Researcher: The target is DUF6566 domain-containing protein, from a bacterium of the candidate phyla, and the binder is an antibody Fv. I write H: for its heavy chain and L: for its light chain, and number each chain sequentially from its first residue.
Target sequence: MVQRKIFPAYGGYNVAVASEQMKDGKWAAVATITHSTGTGQRIIDLPIPNQRFETEEEAERSVVKMAMEWIDRNAPSEESGDPAKVA
Starting design, heavy chain then light chain: VH: EVQLVESGGGLVQPGRSLRLSCTTSGFTFSDAYMSWFRQAPGKGLEWVGFIFLKDSGGTAEYAAFVKGRFTISRDDSRSIAYLQMTSLKPEDTAVYYCSRLNWETMAFQYWGQGTLVTVSS VL: DILMTQTPLSLSVTPGQPASISCKSSQSFDEDFGTQALYWYLQKPGQSPQLLIYEASKRASGVPERFSGSGSGTDFTLKIRRVEAEDVGVYYCMQLKQFPFTFGQGTKVEIK
How does this design sit?

Modeller: In the predicted structure, both chains meet the target's N-terminal stretch, and the heavy chain also reaches a helix. H:Tyr33, H:Phe52 and H:Met106 gather around target Phe7, with H:Phe52 extending to target Ala9, Tyr10 and Met68. H:Trp103 lies against helix residues Glu57, Glu60, Arg61 and Val64, and hydrogen-bonds to Glu60. On the light chain, L:Phe33 covers target Arg4, Ile6, Ala16 and Thr34, while L:Phe99 and L:Phe101 rest on target Pro8. The structures are computed, and so are the outcomes: the effect of each sequence change is inferred from how a structure prediction model scores the interface. Nothing here is measured, and whether any of these designs binds is unknown.

Researcher: Start with H:Tyr33, in CDR-H1, which packs against target Phe7. What does the edit H:tyrosine 33 to leucine do?

Modeller: It brings a large predicted loss, so the working design stays as it is. The model no longer places Leu33 with confidence, so no new contacts can be read. Leucine is greasy but not aromatic, and the likely problem is losing a ring beside target Phe7.

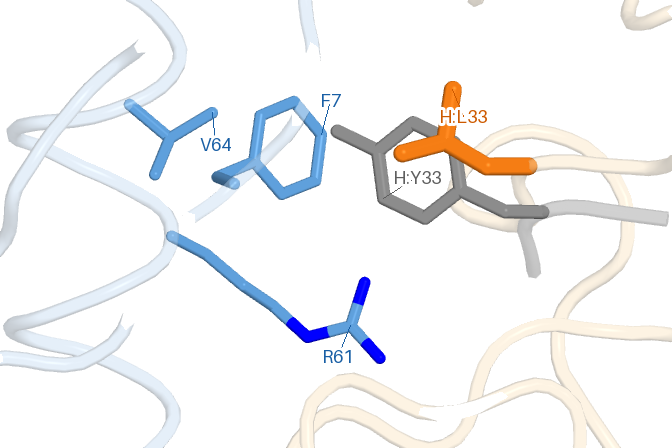
H:tyrosine 33 to leucine, with the old side chain in gray, the new one in orange, and target Phe7, Arg61 and Val64 in blue. Here and below, any dashes link polar atoms that lie close in one sampled model; a bond that most other predictions lack is treated as absent in the text.

Researcher: The next mutant has two edits: H:phenylalanine 52 to alanine and H:tryptophan 103 to aspartate. Phe52 covers target Phe7, Ala9, Tyr10 and Met68; Trp103 covers the helix and hydrogen-bonds to Glu60.

Modeller: A large predicted loss follows, and neither edit is kept. Both new residues lack a trustworthy position. The pair removes two big aromatic side chains, and aspartate also puts a negative charge where target Glu57 and Glu60 already supply two. The share owed to each edit can't be separated.

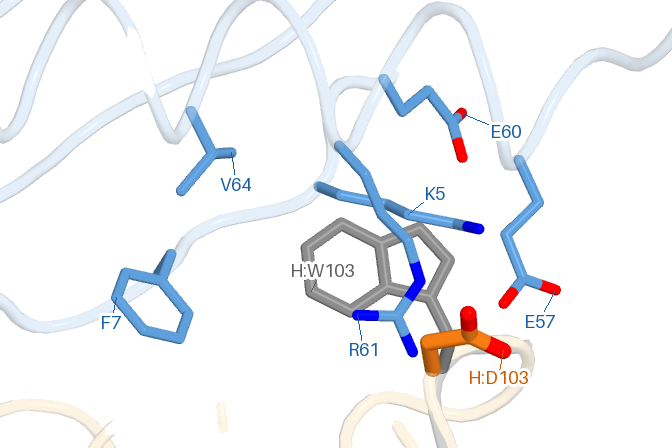
H:tryptophan 103 to aspartate, laid onto the earlier design's pose, near target Lys5, Phe7, Glu57, Glu60, Arg61 and Val64.

Researcher: H:Met106, in CDR-H3, sits on target Lys5 and Phe7. With a lysine there, how does H:methionine 106 to glutamate fare?

Modeller: The prediction is a large loss, and methionine stays. Glu106 has no reliable placement, so a salt bridge to target Lys5 can't be claimed. The likely cost is swapping a greasy side chain for a charged one against target Phe7.

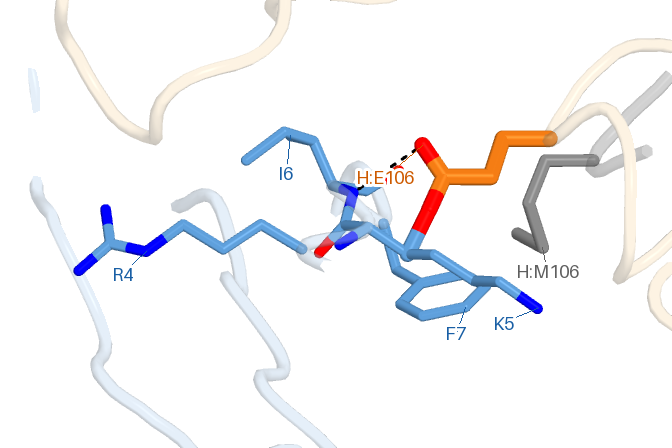
H:methionine 106 to glutamate, near target Arg4, Lys5, Ile6 and Phe7.

Researcher: H:Ser56, in CDR-H2, only grazes target Tyr10, Met68 and Asp72. What if a large residue goes there, with H:serine 56 to tyrosine?

Modeller: This mutant shows a predicted loss, though not a large one, and the working design keeps its serine. Yet Tyr56 is modelled with more contacts than serine had: it packs against target Val64, Lys65 and Met68, and its side chain hydrogen-bonds to the backbone of Arg61. The contacts don't explain the result.

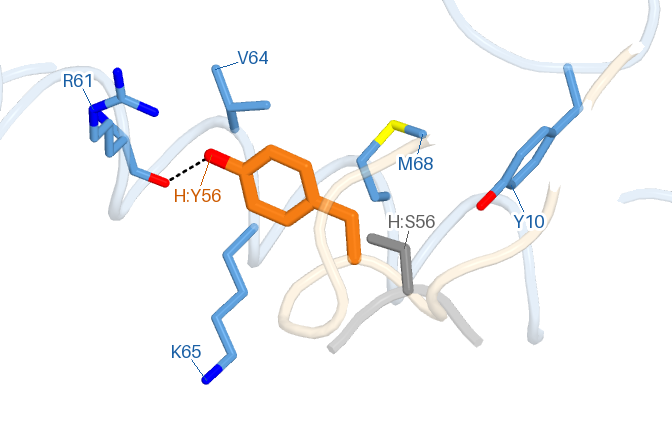
H:serine 56 to tyrosine, near target Tyr10, Arg61, Val64, Lys65 and Met68.

Researcher: Back to H:Trp103, against target Glu57, Glu60, Arg61 and Val64. Is another aromatic enough, as in H:tryptophan 103 to phenylalanine on its own?

Modeller: Even this edit gives a large predicted loss, and it is dropped. Phe103 isn't confidently placed. Phenylalanine is aromatic but smaller, and it cannot make tryptophan's side-chain hydrogen bond, so size, polarity or both may matter here.

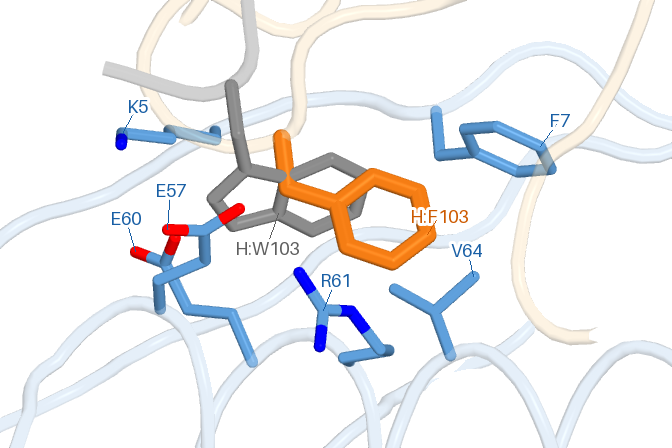
H:tryptophan 103 to phenylalanine, near target Lys5, Phe7, Glu57, Glu60, Arg61 and Val64.

Researcher: Now a mutant with one edit per chain: H:tyrosine 33 to isoleucine and L:phenylalanine 99 to valine. Tyr33 packs on target Phe7, and L:Phe99, in CDR-L3, on target Pro8 and Ala9.

Modeller: Again there is a large predicted loss, and both aromatics remain. Neither replacement has a dependable position. Both edits trade a ring for a smaller aliphatic side chain, which probably covers less of the target, but the pair doesn't show which one costs more.

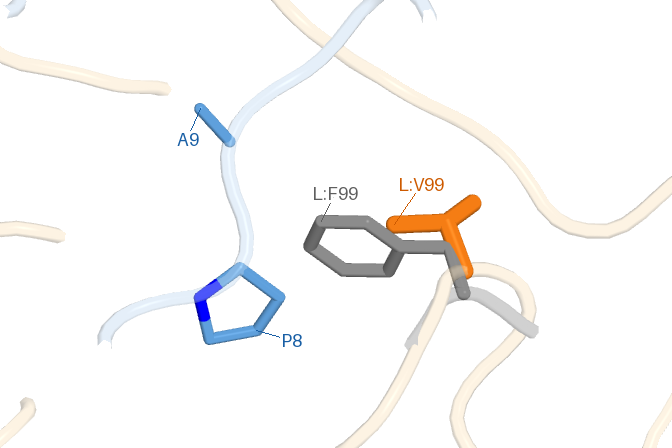
L:phenylalanine 99 to valine, near target Pro8 and Ala9.

Researcher: H:Phe52 touches target Phe7, Ala9, Tyr10 and Met68. What does a single added hydroxyl do, in H:phenylalanine 52 to tyrosine?

Modeller: This one is a predicted gain, and Tyr52 joins the working design. It keeps all four packing contacts, and its side chain adds hydrogen bonds to the backbone of target Pro8 and Tyr10. That is the likely reason: the ring stays and the hydroxyl finds polar partners. One less welcome change is that H:Glu104 now lies close to target Glu57, which has the same charge.

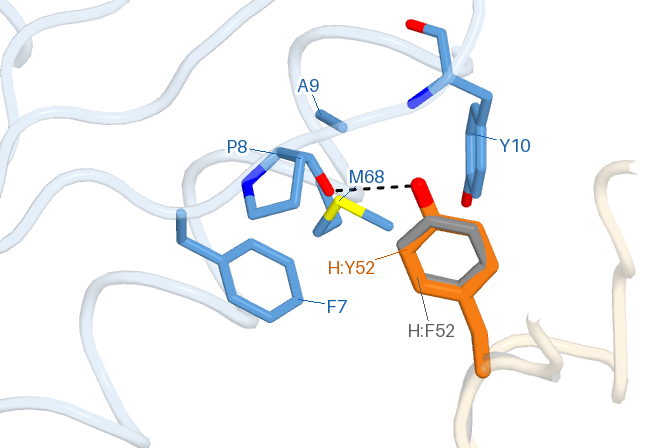
H:phenylalanine 52 to tyrosine, near target Phe7, Pro8, Ala9, Tyr10 and Met68.

Researcher: With Tyr52 in place, L:Phe99 packs on target Pro8. What follows from L:phenylalanine 99 to arginine?

Modeller: A large predicted loss, so phenylalanine stays. Arg99 still packs on target Pro8, and its side chain hydrogen-bonds to the backbone of Ala9 and Tyr13, but the whole pose shifts. The listed contacts look respectable and don't account for so big a drop.

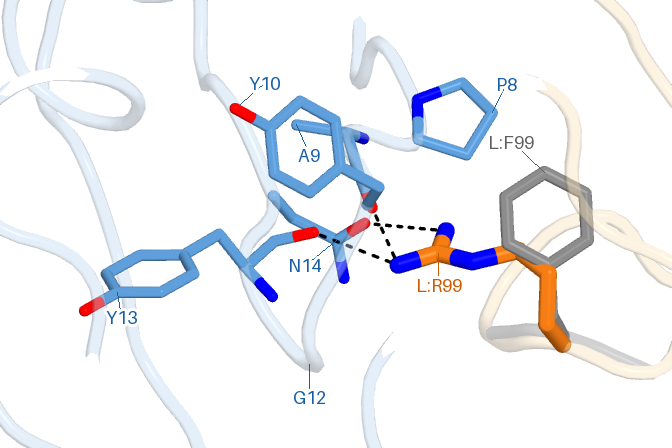
L:phenylalanine 99 to arginine, near target Pro8, Ala9, Tyr10, Gly12, Tyr13 and Asn14.

Researcher: Next, H:tryptophan 103 to histidine together with L:phenylalanine 33 to serine. Trp103 now touches target Phe7 as well as the helix, and L:Phe33, in CDR-L1, packs on target Arg4, Ala16, Thr32, Thr34 and Ile43.

Modeller: The pair carries a large predicted loss and goes no further. Neither new side chain is placed with confidence. Both are smaller than what they replace, so lost coverage is a fair inference, though not one that can be divided between the chains.

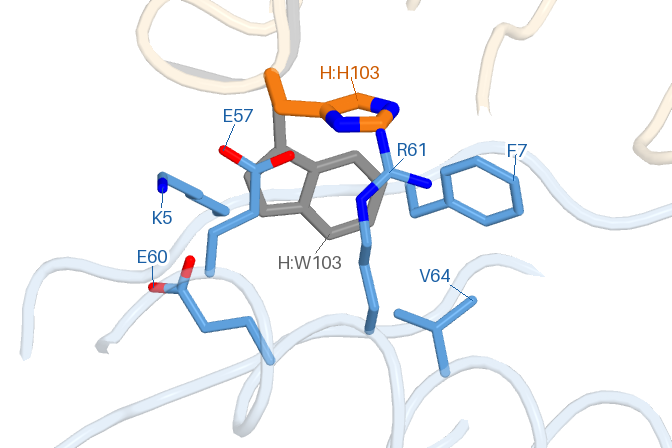
H:tryptophan 103 to histidine, laid onto the earlier design's pose, near target Lys5, Phe7, Glu57, Glu60, Arg61 and Val64.

Researcher: Two edits in CDR-L1, then: L:phenylalanine 33 to leucine and L:threonine 35 to proline. Phe33 has the contacts just described; the side chain of Thr35 hydrogen-bonds to the backbone of target Arg4, and the residue packs on Ile6.

Modeller: The mutant takes a large predicted loss, and the working design is unchanged. The pose moves. Leu33 keeps packing on target Thr32 and Thr34, and its backbone hydrogen-bonds to Arg4; Pro35 packs on Arg4. Proline has no hydroxyl to replace threonine's hydrogen bond, which may contribute, but the two edits remain entangled.

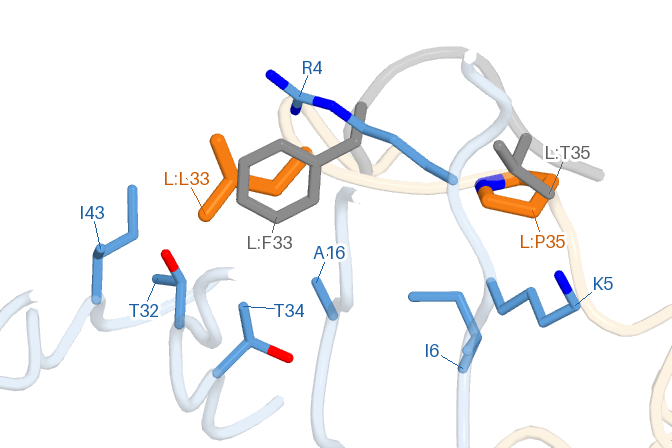
L:phenylalanine 33 to leucine and L:threonine 35 to proline, near target Arg4, Lys5, Ile6, Ala16, Thr32, Thr34 and Ile43.

Researcher: What about L:threonine 35 to proline alongside H:tryptophan 103 to histidine? The threonine holds the backbone of target Arg4, and the tryptophan spans Phe7 and the helix, with its hydrogen bond to Glu60.

Modeller: A large loss is predicted here too, and both original residues stay. No confident contacts can be read for either replacement. Histidine offers a smaller ring than tryptophan, and proline lacks the hydroxyl, so either edit could plausibly hurt.

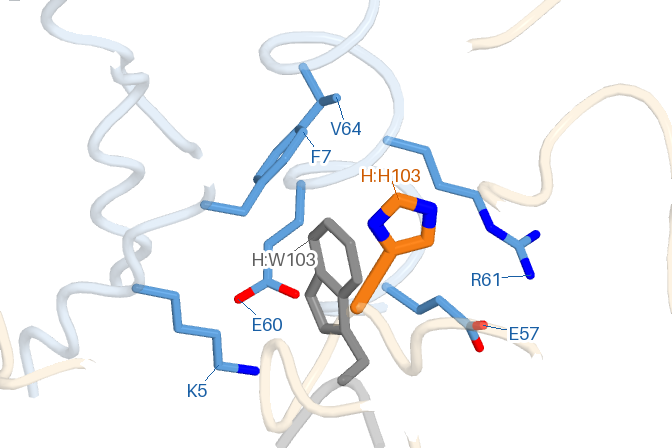
H:tryptophan 103 to histidine, near target Lys5, Phe7, Glu57, Glu60, Arg61 and Val64.

Researcher: Consider L:aspartate 32 to glutamine with L:lysine 97 to glutamate. Asp32 merely brushes target Gln41, while the backbone of Lys97 hydrogen-bonds to target Asn14.

Modeller: That mutant has a predicted loss, short of the large ones, and isn't adopted. Gln32 skims target Gln41 and Ile43, and Glu97 has only a slight contact with Asn14, without the hydrogen bond. L:Thr35 also loses its hydrogen bond to the backbone of Arg4. Fewer polar contacts are the likely reason, whichever edit causes it.

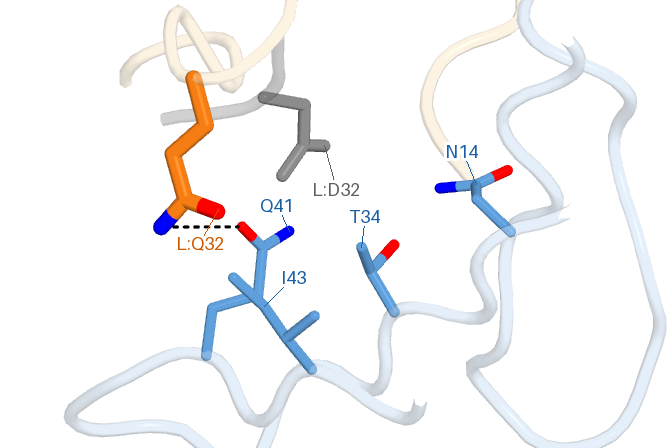
L:aspartate 32 to glutamine, near target Asn14, Thr34, Gln41 and Ile43.

Researcher: L:Glu31, also in CDR-L1, packs on target Gln41. Does L:glutamate 31 to tyrosine improve on that?

Modeller: There is no real predicted change, so the working design keeps glutamate. Tyr31 still packs on target Gln41 and adds a backbone hydrogen bond to it, and H:Glu104 no longer crowds target Glu57. Those look like improvements, but the prediction gives them no visible credit, and the contacts don't say why.

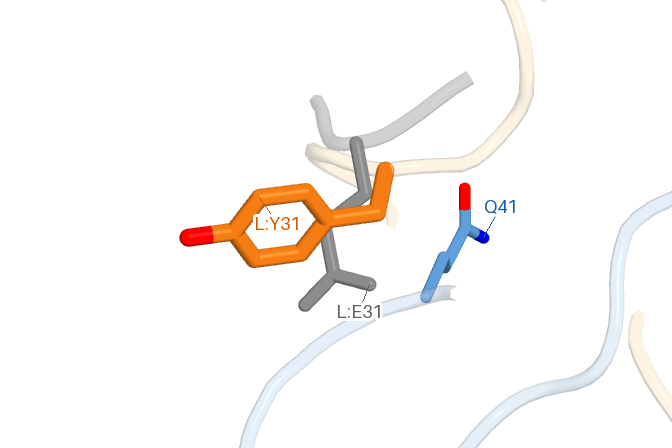
L:glutamate 31 to tyrosine, near target Gln41.

Researcher: Now H:leucine 53 to valine with H:tryptophan 103 to phenylalanine. Leu53, in CDR-H2, just reaches target Arg61; Trp103 packs on Phe7 and the helix and hydrogen-bonds to Glu60.

Modeller: The prediction is a large loss, and neither edit is carried forward. Both positions lack a reliable pose. Phenylalanine 103 costs just as heavily alone in the starting design, so it may be responsible again, but this mutant can't clear valine 53.

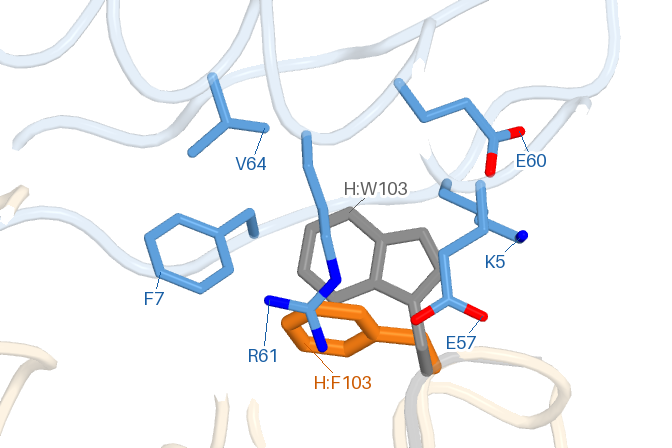
H:tryptophan 103 to phenylalanine, laid onto the earlier design's pose, near target Lys5, Phe7, Glu57, Glu60, Arg61 and Val64.

Researcher: And H:leucine 53 to asparagine with H:leucine 101 to threonine? Leu53 has its light touch on target Arg61, and Leu101, in CDR-H3, an equally light one on Phe7.

Modeller: Despite those modest contacts, a large predicted loss results, and both leucines stay. Neither new residue settles into a confident position. Each edit swaps a greasy side chain for a polar one, but the small contacts lost don't explain the size of the drop.

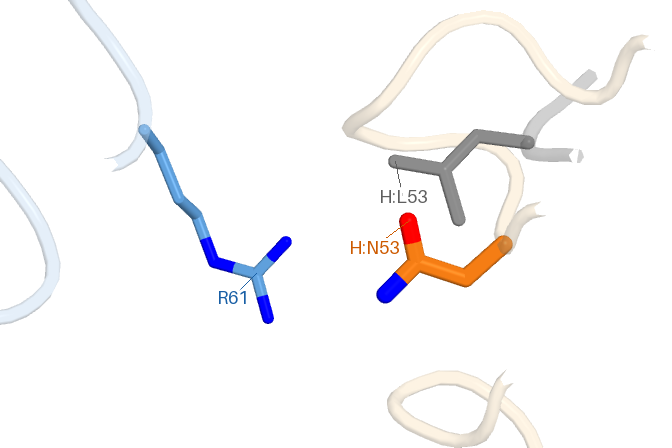
H:leucine 53 to asparagine, near target Arg61.

Researcher: Then take H:leucine 53 to glutamate with L:phenylalanine 99 to arginine. Leu53 is still only near target Arg61, and Phe99 packs on Pro8.

Modeller: Together they yield a predicted gain, and both edits enter the working design. The pose shifts. Glu53 forms a salt bridge with target Arg61, and H:Asp31 exchanges its backbone hydrogen bond there for a second salt bridge. Arg99 packs on target Gly11, and H:Leu101 now packs on Phe7. In return, H:Tyr52 gives up its packing on Phe7 and its hydrogen bond to Pro8. Two acids facing one arginine is the likeliest benefit. Arginine 99 alone brings a large predicted loss, yet glutamate 53 is never seen alone, so the credit belongs to the pair.

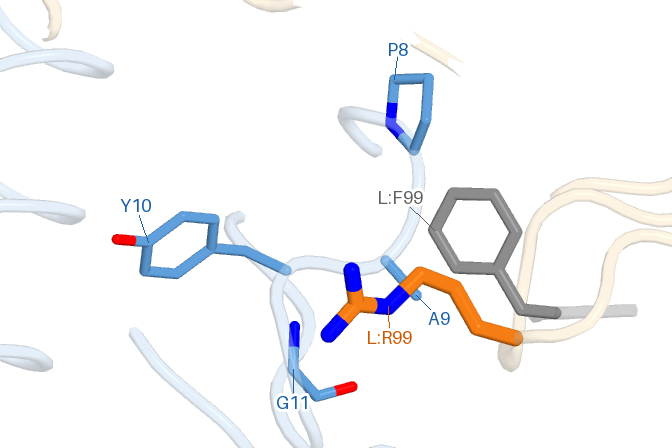
L:phenylalanine 99 to arginine, near target Pro8, Ala9, Tyr10 and Gly11.

Researcher: In this new pose L:Thr35 makes only slight contact with target Arg4 and Ile6. What does L:threonine 35 to isoleucine do?

Modeller: It produces a large predicted loss, and threonine remains. Ile35 itself packs more fully, on target Arg4, Lys5 and Ile6, but the pose shifts. H:Asp31 loses its salt bridge with target Arg61, keeping only a backbone hydrogen bond, and H:Leu101 leaves Phe7, while H:Tyr52 regains it. The lost charge pairing may outweigh the added greasy contact.

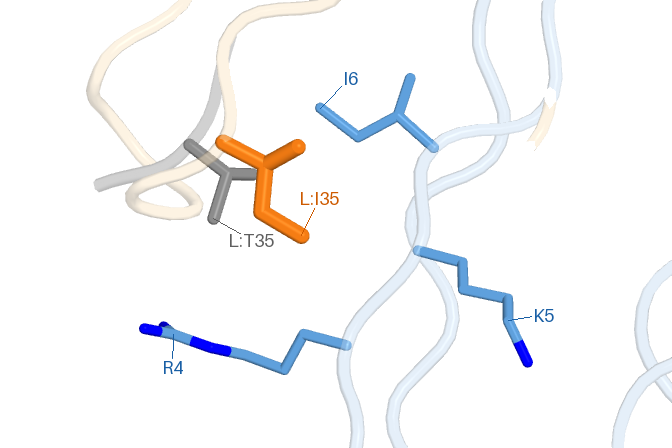
L:threonine 35 to isoleucine, near target Arg4, Lys5 and Ile6.

Researcher: So where does the working design end up?

Modeller: The overall best by prediction carries three edits: H:phenylalanine 52 to tyrosine, H:leucine 53 to glutamate and L:phenylalanine 99 to arginine.
Final design, heavy chain then light chain: VH: EVQLVESGGGLVQPGRSLRLSCTTSGFTFSDAYMSWFRQAPGKGLEWVGFIYEKDSGGTAEYAAFVKGRFTISRDDSRSIAYLQMTSLKPEDTAVYYCSRLNWETMAFQYWGQGTLVTVSS VL: DILMTQTPLSLSVTPGQPASISCKSSQSFDEDFGTQALYWYLQKPGQSPQLLIYEASKRASGVPERFSGSGSGTDFTLKIRRVEAEDVGVYYCMQLKQRPFTFGQGTKVEIK

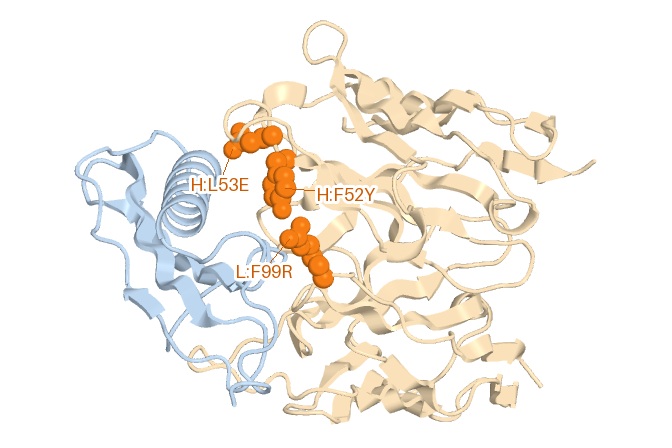
The whole final complex, target in pale blue and binder in pale orange, with the side chains that differ from the start as orange spheres.

Researcher: What does this target want from a binder?

Modeller: The predictions favor aromatic and greasy side chains around target Phe7. H:Tyr33 should stay aromatic, since leucine alone costs heavily, and H:Met106 should stay uncharged. H:Trp103 looks hardest to replace: phenylalanine fails alone, and aspartate and histidine fail in company. At H:52, tyrosine is favored, pairing a ring with a hydroxyl.

Beside target Arg61, acids at H:31 and H:53 are favored, though glutamate 53 is tested only with L:arginine 99. That arginine is worth having only in that setting; alone it is predicted to hurt.

On the light chain, L:Phe33 is best left as a large aromatic and L:Lys97 left alone, though both lessons come from paired edits. L:Thr35 should stay: isoleucine fails alone, and proline fails in both pairs. Finally, avoid judging an edit by its own contacts: H:tyrosine 56 and L:isoleucine 35 both gain some, and both are predicted to make the design worse.